Variants of a nanobody against a Streptomyces carrier domain-containing protein

The starting design is a nanobody (VHH) that sits against a carrier domain-containing protein from Streptomyces, using its three binding loops (CDR1, CDR2 and CDR3) and part of its framework. All structures and binding outcomes here are computed, and none has been measured.

Target sequence: MPQPADLASVRAFVERELVDFGAEPDAITDQARLDELEIDSLGVVELTASVKREFGADVPLEALTKDLTVAAVVALIQDAAAA

Starting design: QWQLVESGGGLVQAGGSLRLSCTASGFPVSSAVMGWYRQTAGNEREWVALISRSGSTFYADSVKGRFTISRDNAKNTVYLQMNSLKPEDTAVYYCTAFRFSRRSPSEAYWGQGTPVTVSS

Modelled complex:
Amino acid sequence: MPQPADLASVRAFVERELVDFGAEPDAITDQARLDELEIDSLGVVELTASVKREFGADVPLEALTKDLTVAAVVALIQDAAAA
Amino acid sequence: QWQLVESGGGLVQAGGSLRLSCTASGFPVSSAVMGWYRQTAGNEREWVALISRSGSTFYADSVKGRFTISRDNAKNTVYLQMNSLKPEDTAVYYCTAFRFSRRSPSEAYWGQGTPVTVSS
């Protein structure tokens, strides 16, 4: 079932997923890049699947490059969920 | 059909400025997440900037403070103002639009690219 797509909910979800993928919780800031958090291409693919499951949002893999910041990732997900 | 046309690239000396333009047709730029990416030969495409549908802006660390993405809805155009250019900014710059839809798969659209060369 999709979760509400408000900013706080999306931000909290992304943080949990990144921790599950091995990111250090203290390193997850709005300015941190996915590659700084050591998220690889498999982690990005799994993140898109989790987003679709949680929010019903389809984010193209092309949008989620490893150099995106957490804030940019959250904004993309929120926009996709609001569609 | 959604189309994106970039312009404004060229040769510029280090420390100089350029303004890239991306004019969209077939959709309002305010209805999509718009962005700029860049690519050098033999490398993966690198993110530069994004502007959300609500107008929030996000930048890669390497360009923050030097580049500004903006949107002119009346002209249906997105801009990338590039200041304090460095040789490392040399690349082909691509405008992109990410279309989100509940009825169909989300899509990414790309312009043809505009080359920027920054000489030392």
């Amino acid at each position: 079932m999709p979760q509400p797509a408000d900013l706080a909910s999306v931000r909290a979800f992304v943080e949990r997923e990144l921790v599950d993928f091995g990111a250090e919780p203290d390193a997850i800031t709005d300015q941190a890049r996915l590659d700084e958090l050591e998220i690889d291409s498999l982690g990005v693919v799994e993140l898109t699947a989790s987003v679709k499951r949680e929010f019903g949002a389809d984010v193209p893999l092309e949008a989620l490059t490893k150099d995106l910041t957490v804030a940019a990732v959250v904004a993309l997900i929120q926009d996709a969920a609001a569609a | 059909q959604w189309q994106l046309v970039e312009s404004g690239g060229g040769l510029v000396q280090a420390g100089g400025s350029l303004r890239l333009s991306c004019t969209a047709s077939g959709f309002p730029v305010s209805s999509a997440v718009m962005g700029w990416y860049r690519q050098t030969a033999g490398n993966e495409r690198e993110w530069v900037a994004l502007i959300s549908r609500s107008g929030s802006t996000f930048y890669a660390d390497s360009v923050k403070g030097r580049f500004t993405i903006s949107r002119d809805n009346a002209k249906n155009t997105v801009y990338l103002q590039m200041n304090s250019l460095k040789p490392e900014d040399t690349a082909v710059y691509y405008c992109t639009a990410f279309r989100f839809s509940r009825r169909s798969p989300s899509e990414a659209y790309w312009g043809q690219g505009t080359p920027v060369t920054v000489s030392s």

Residues are numbered sequentially along each chain, without an antibody numbering scheme. The binder's V33, L50, R53 and F58 lie along a target helix that includes A71, A72, A75, L76 and D79, while framework W47 holds the preceding loop around target D67. CDR3 covers the end of that helix and the target stretch from D58 to A63. Each step makes one mutation in the parent sequence, the best design so far, and is judged against it.

Step 1, E107A in CDR3, registers a rise in predicted affinity. The glutamate has no steady partner, and the alanine only grazes target P60. Elsewhere in the binder, F100 gains packing on target V59 and R102 loses it on A81. The target carries D58 and E62 in this region, so removing an unpaired negative charge may ease repulsion. E107A is carried forward.

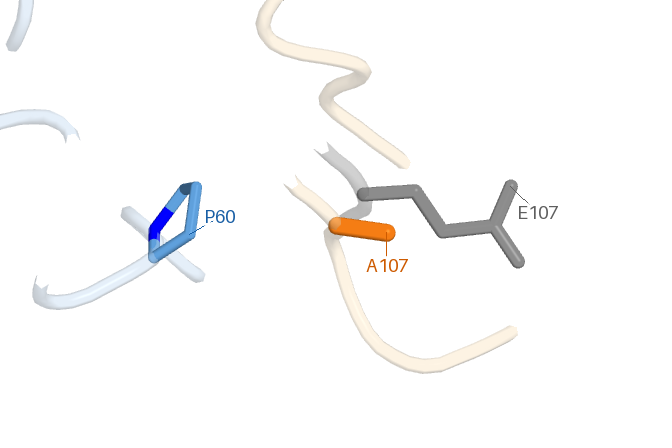
E107A beside target P60, with the old side chain in gray, the new one in orange and the target in blue. In every panel, a dashed line is a polar contact in that particular model; the text goes by what most predictions agree on, which may be fewer bonds.

Step 2 is F98H in CDR3, and the prediction is, in short, far worse. The phenylalanine rests against target E62 and A63, whereas the histidine variant cannot be placed on the target with confidence. Its contacts therefore cannot be read, but a smaller, more polar ring may be a poor substitute for a hydrophobic anchor. F98 stays.

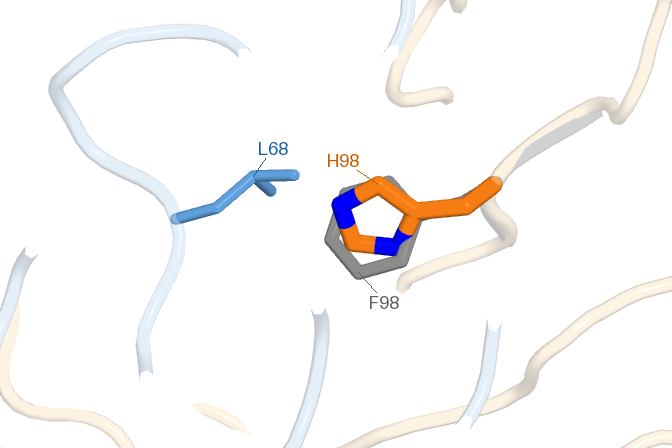
F98H with target L68, the old binder laid onto the new pose.

Under P105Y, step 3, predicted affinity for the target goes down sharply. Proline and tyrosine alike only brush target D58, though binder R102 loses its hydrogen bond to the backbone of target A83. Proline restricts backbone motion, so its role may be to hold CDR3 in a shape that positions its neighbors. The parent sequence keeps P105.

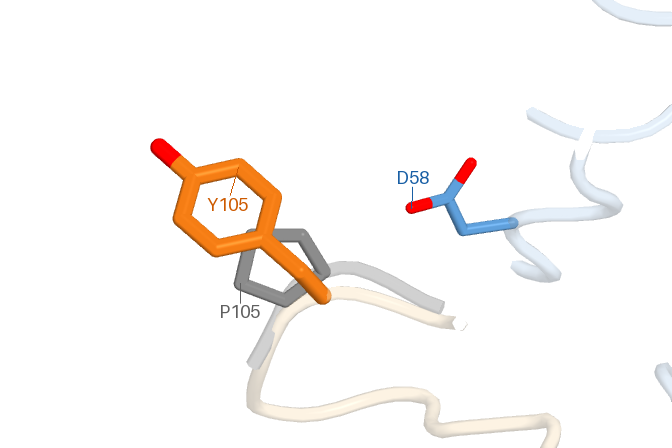
P105Y next to target D58.

The computed change in binding for F100D, step 4, is a decrease. This CDR3 phenylalanine spans target V59, P60, L76, D79 and A80, while aspartate makes only glancing contact with A80 and A83. A new salt bridge from binder E44 to target K66 does not make up the difference. The likely cost is lost nonpolar packing, and F100 is retained.

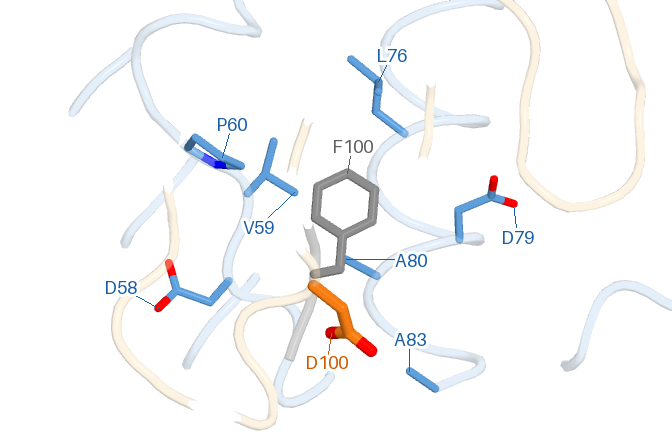
F100D among target residues including V59, P60, L76, D79 and A80.

In step 5, R103T moves predicted affinity up. Neither arginine nor threonine at this CDR3 position makes lasting contact with the target, although binder W110 gains a hydrogen bond to target E62. The local contacts do not explain the gain, which may come through the conformation of the loop. R103T joins E107A in the parent sequence.

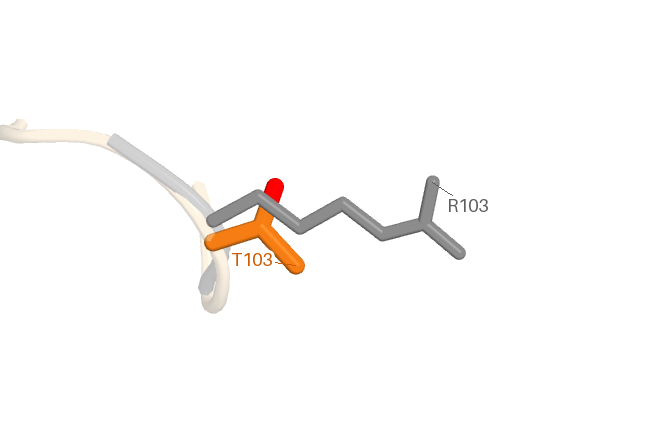
R103T, with no target residue close enough to be drawn.

Step 6 is S106A, and in a word the prediction is neutral. The CDR3 alanine keeps the serine's main-chain hydrogen bond to target D58 and its packing against D58 and P60. The hydroxyl's bond to the D58 backbone is lost, as is the bond from binder W110 to target E62. Main-chain pairing and a close fit seem to matter more here than the hydroxyl. The mutation is not adopted.

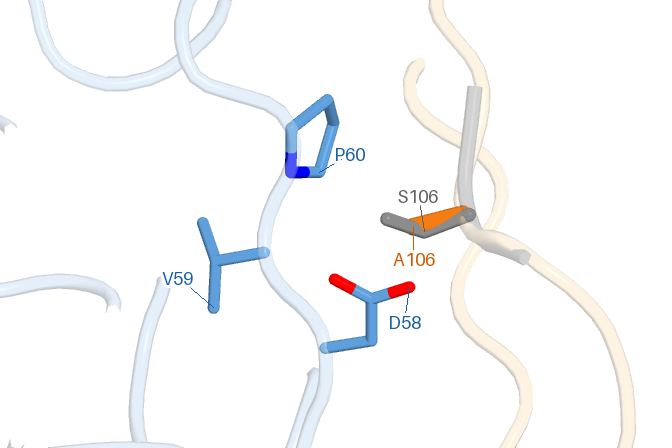
S106A alongside target D58, V59 and P60.

With S52T, step 7, modelled affinity holds steady. This CDR2 serine lies just within reach of target D79, and threonine, larger by a methyl group, also skims A75. Binder F100 slips off target V59. There appears to be room for the methyl but little to gain from it, so S52 remains.

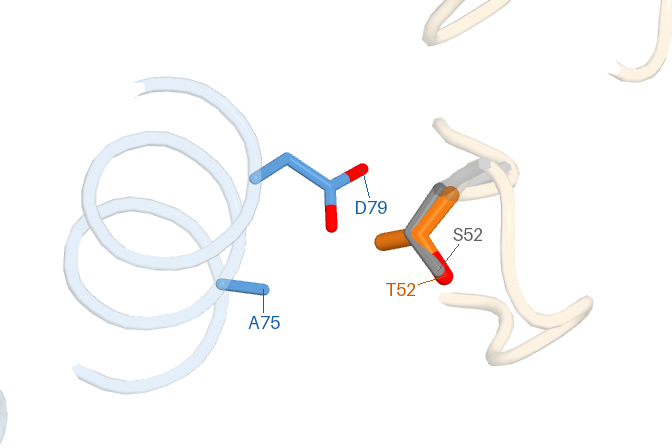
S52T near target A75 and D79.

For F58M in step 8, the predicted change is a decrease in binding. The CDR2 ring lies across target A71, A72 and A75, while methionine reaches only A72 and A75. Binder F100 also loses target V59, and W110 its bond to target E62. Alanines make a low, nonpolar helix surface, which a broad, rigid ring probably covers better than a flexible chain. F58 is kept.

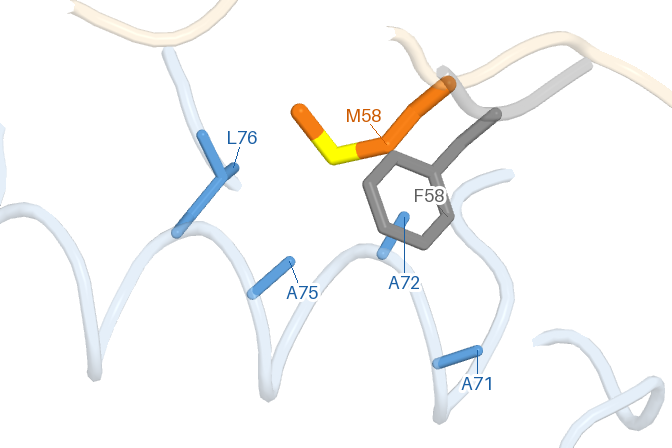
F58M against target A71, A72, A75 and L76.

Step 9, F100S, registers a fall in predicted affinity. Serine keeps the packing on target A80 but gives up V59, P60 and D79, while binder F98 picks up P60. Since neutral serine and charged aspartate both do worse here, charge repulsion alone cannot be the cause. The simpler inference is that the site needs a large hydrophobic side chain, and F100 again stays.

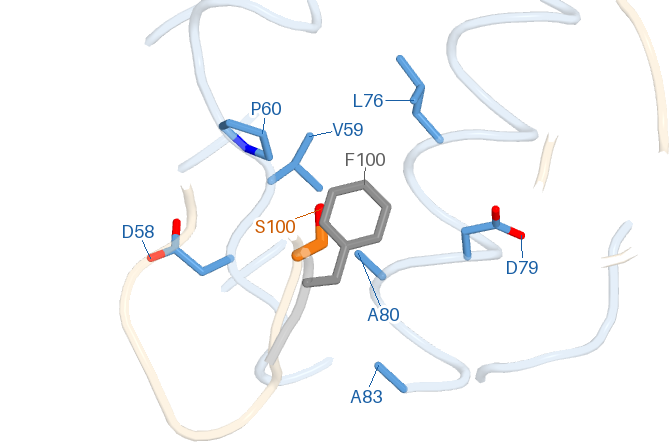
F100S among target residues including V59, P60, D79 and A80.

Summed up briefly, S52Y in step 10 is predicted to be much worse. Where serine hardly reaches target D79, tyrosine presses on A75, L76 and D79 and hydrogen bonds to the backbone of A72. Binder Y37 also gains target T65. However, binder V33, W47 and L50 lose their packing on target D79, A72 and L76, respectively. The ring may wedge the helix away from the binder, so that its new contacts cost more than they supply. The mutation is set aside.

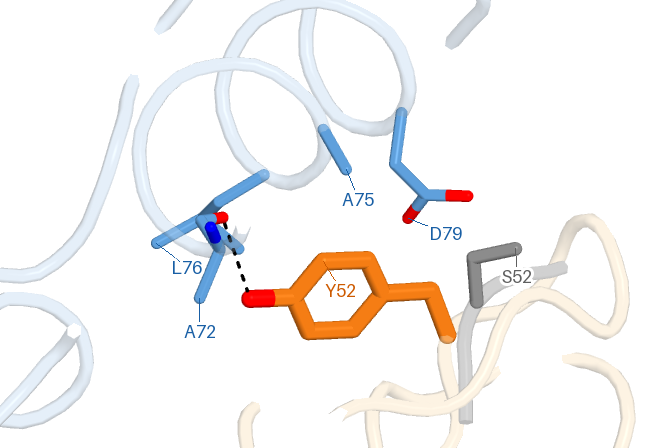
S52Y with target A72, A75, L76 and D79.

Under A108F, step 11, expected affinity goes down. Both side chains at this CDR3 position rest on target E62, so the ring finds no new partner. Binder Y37 gains target T65, while W110 loses its hydrogen bond to E62. A bulky nonpolar group may crowd the glutamate or shield it from water. The parent sequence retains A108.

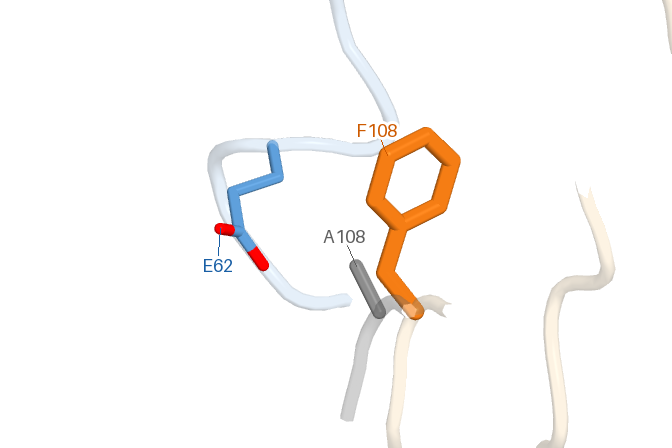
A108F beside target E62.

The computed change in binding for V33A, step 12, is a large increase. Valine in CDR1 packs against target L76 and D79, which alanine only grazes, but binder L50 now reaches target A72 and Y37 reaches T65. The gain comes despite the loss of binder R53's salt bridge to target D79, F100's packing on V59 and W110's bond to E62. A smaller side chain plausibly lets the helix settle more comfortably against the binder. V33A enters the parent sequence alongside R103T and E107A.

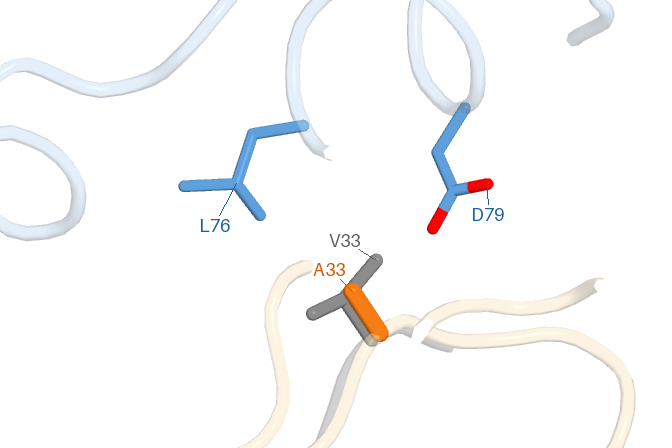
V33A facing target L76 and D79.

In step 13, S52A leaves predicted affinity flat. Serine and alanine both lightly touch target A75 and D79, which suggests that the hydroxyl contributes little. Binder F100 regains target V59 and W110 regains its bond to E62, with no evident benefit. The parent sequence is unchanged.

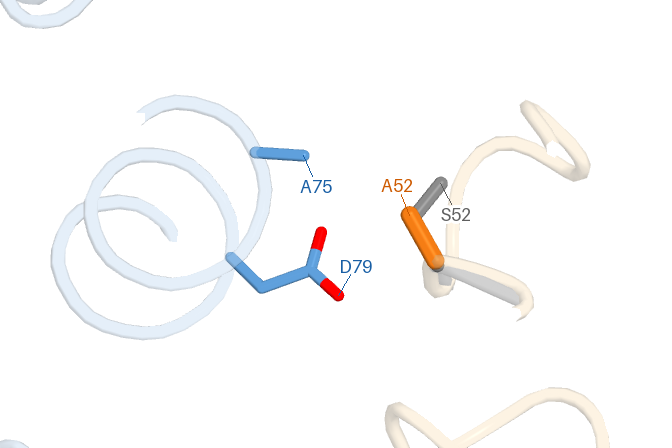
S52A near target A75 and D79.

Step 14 makes S52T with A33 now in place, and the one-word prediction is neutral. Threonine packs against target A75 and D79, which serine only brushes. Binder R53 recovers its salt bridge to D79 and meets target A83, and F98 reaches target P60. A more extensive set of contacts thus need not mean stronger predicted binding. S52 stays.

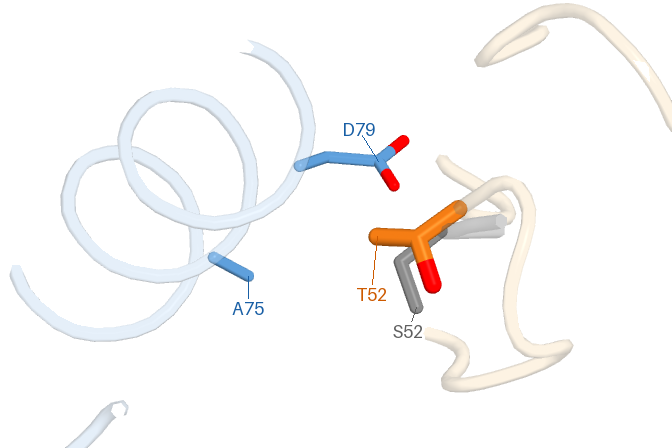
S52T shown with target A75 and D79.

With R53N, step 15, modelled affinity for the target holds level. The CDR2 asparagine keeps the main-chain hydrogen bond to target D79 and the packing there, but lacks the arginine's bond to the D79 backbone. Binder F100 gains target V59. Even beside an aspartate the positive charge appears dispensable, perhaps because the main chain does much of the work. The mutation is not carried forward.

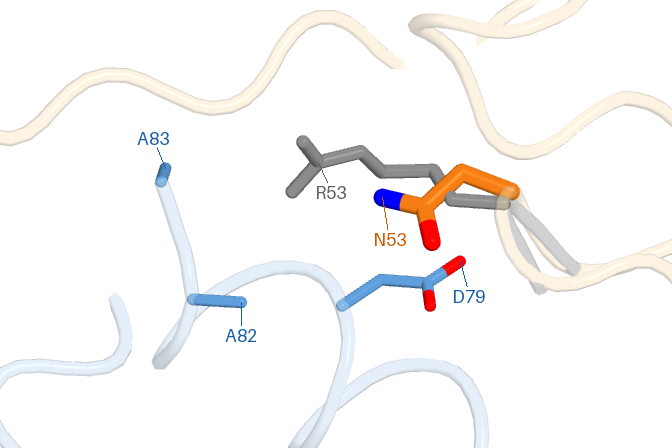
R53N with target D79, A82 and A83.

For S104Y in step 16, the predicted change in binding is essentially none. Either side chain makes only marginal contact with target D58, and binder R102 adds packing on target G56. This CDR3 position probably faces solvent, where extra bulk neither helps nor hinders. S104 remains.

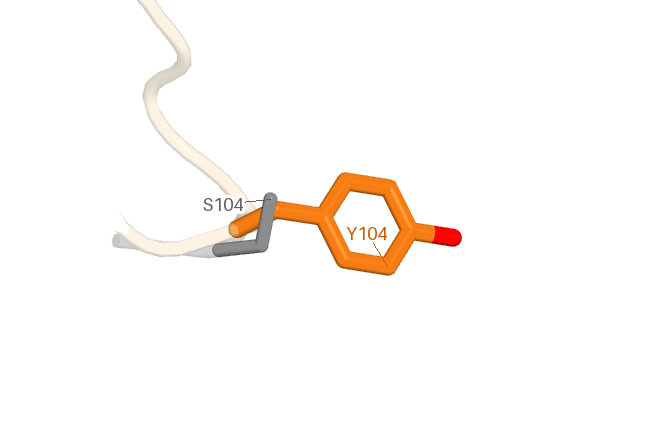
S104Y, with no target residue near enough to be drawn.

The best design in the series is V33A+R103T+E107A, which has a confidently modelled interface and is predicted to bind far better than the start.

Final sequence: QWQLVESGGGLVQAGGSLRLSCTASGFPVSSAAMGWYRQTAGNEREWVALISRSGSTFYADSVKGRFTISRDNAKNTVYLQMNSLKPEDTAVYYCTAFRFSRTSPSAAYWGQGTPVTVSS

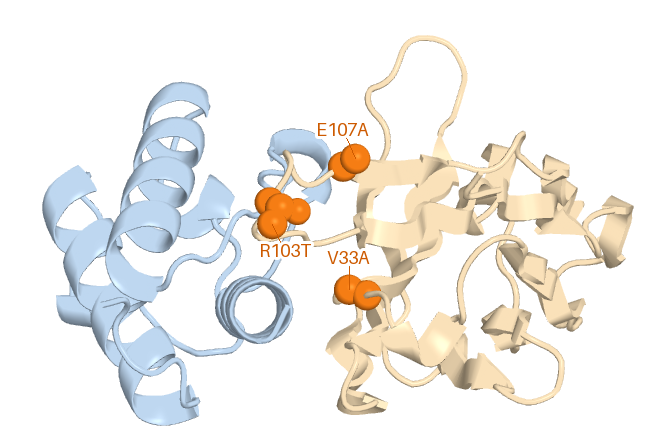
The whole final complex, with the target in pale blue, the binder in pale orange and the side chains that differ from the start as orange spheres.

Against this target, the predictions favor aromatic side chains at three binder positions: F58 over the target's helix alanines A71, A72 and A75, F98 on A63 and L76, and F100 across P60, D79 and A80. Binder Y37, W47 and L50 extend the packing from target T65 to L76, and R102 hydrogen bonds to the backbone at the end of the helix, though none of these four is varied. Binder positions 53 and 106 bond through their main chains to target D79 and D58, and they accept asparagine and alanine, respectively.

Around these contacts, the predictions favor small binder residues: alanine at 33 and 108, and serine, alanine or threonine at 52. In CDR3 they prefer proline to tyrosine at 105, threonine to arginine at 103, and alanine to glutamate at 107. The changes they argue against are smaller or more polar replacements for the three phenylalanines, and added bulk at 33, 52 or 108, even when the larger side chain makes more contact of its own.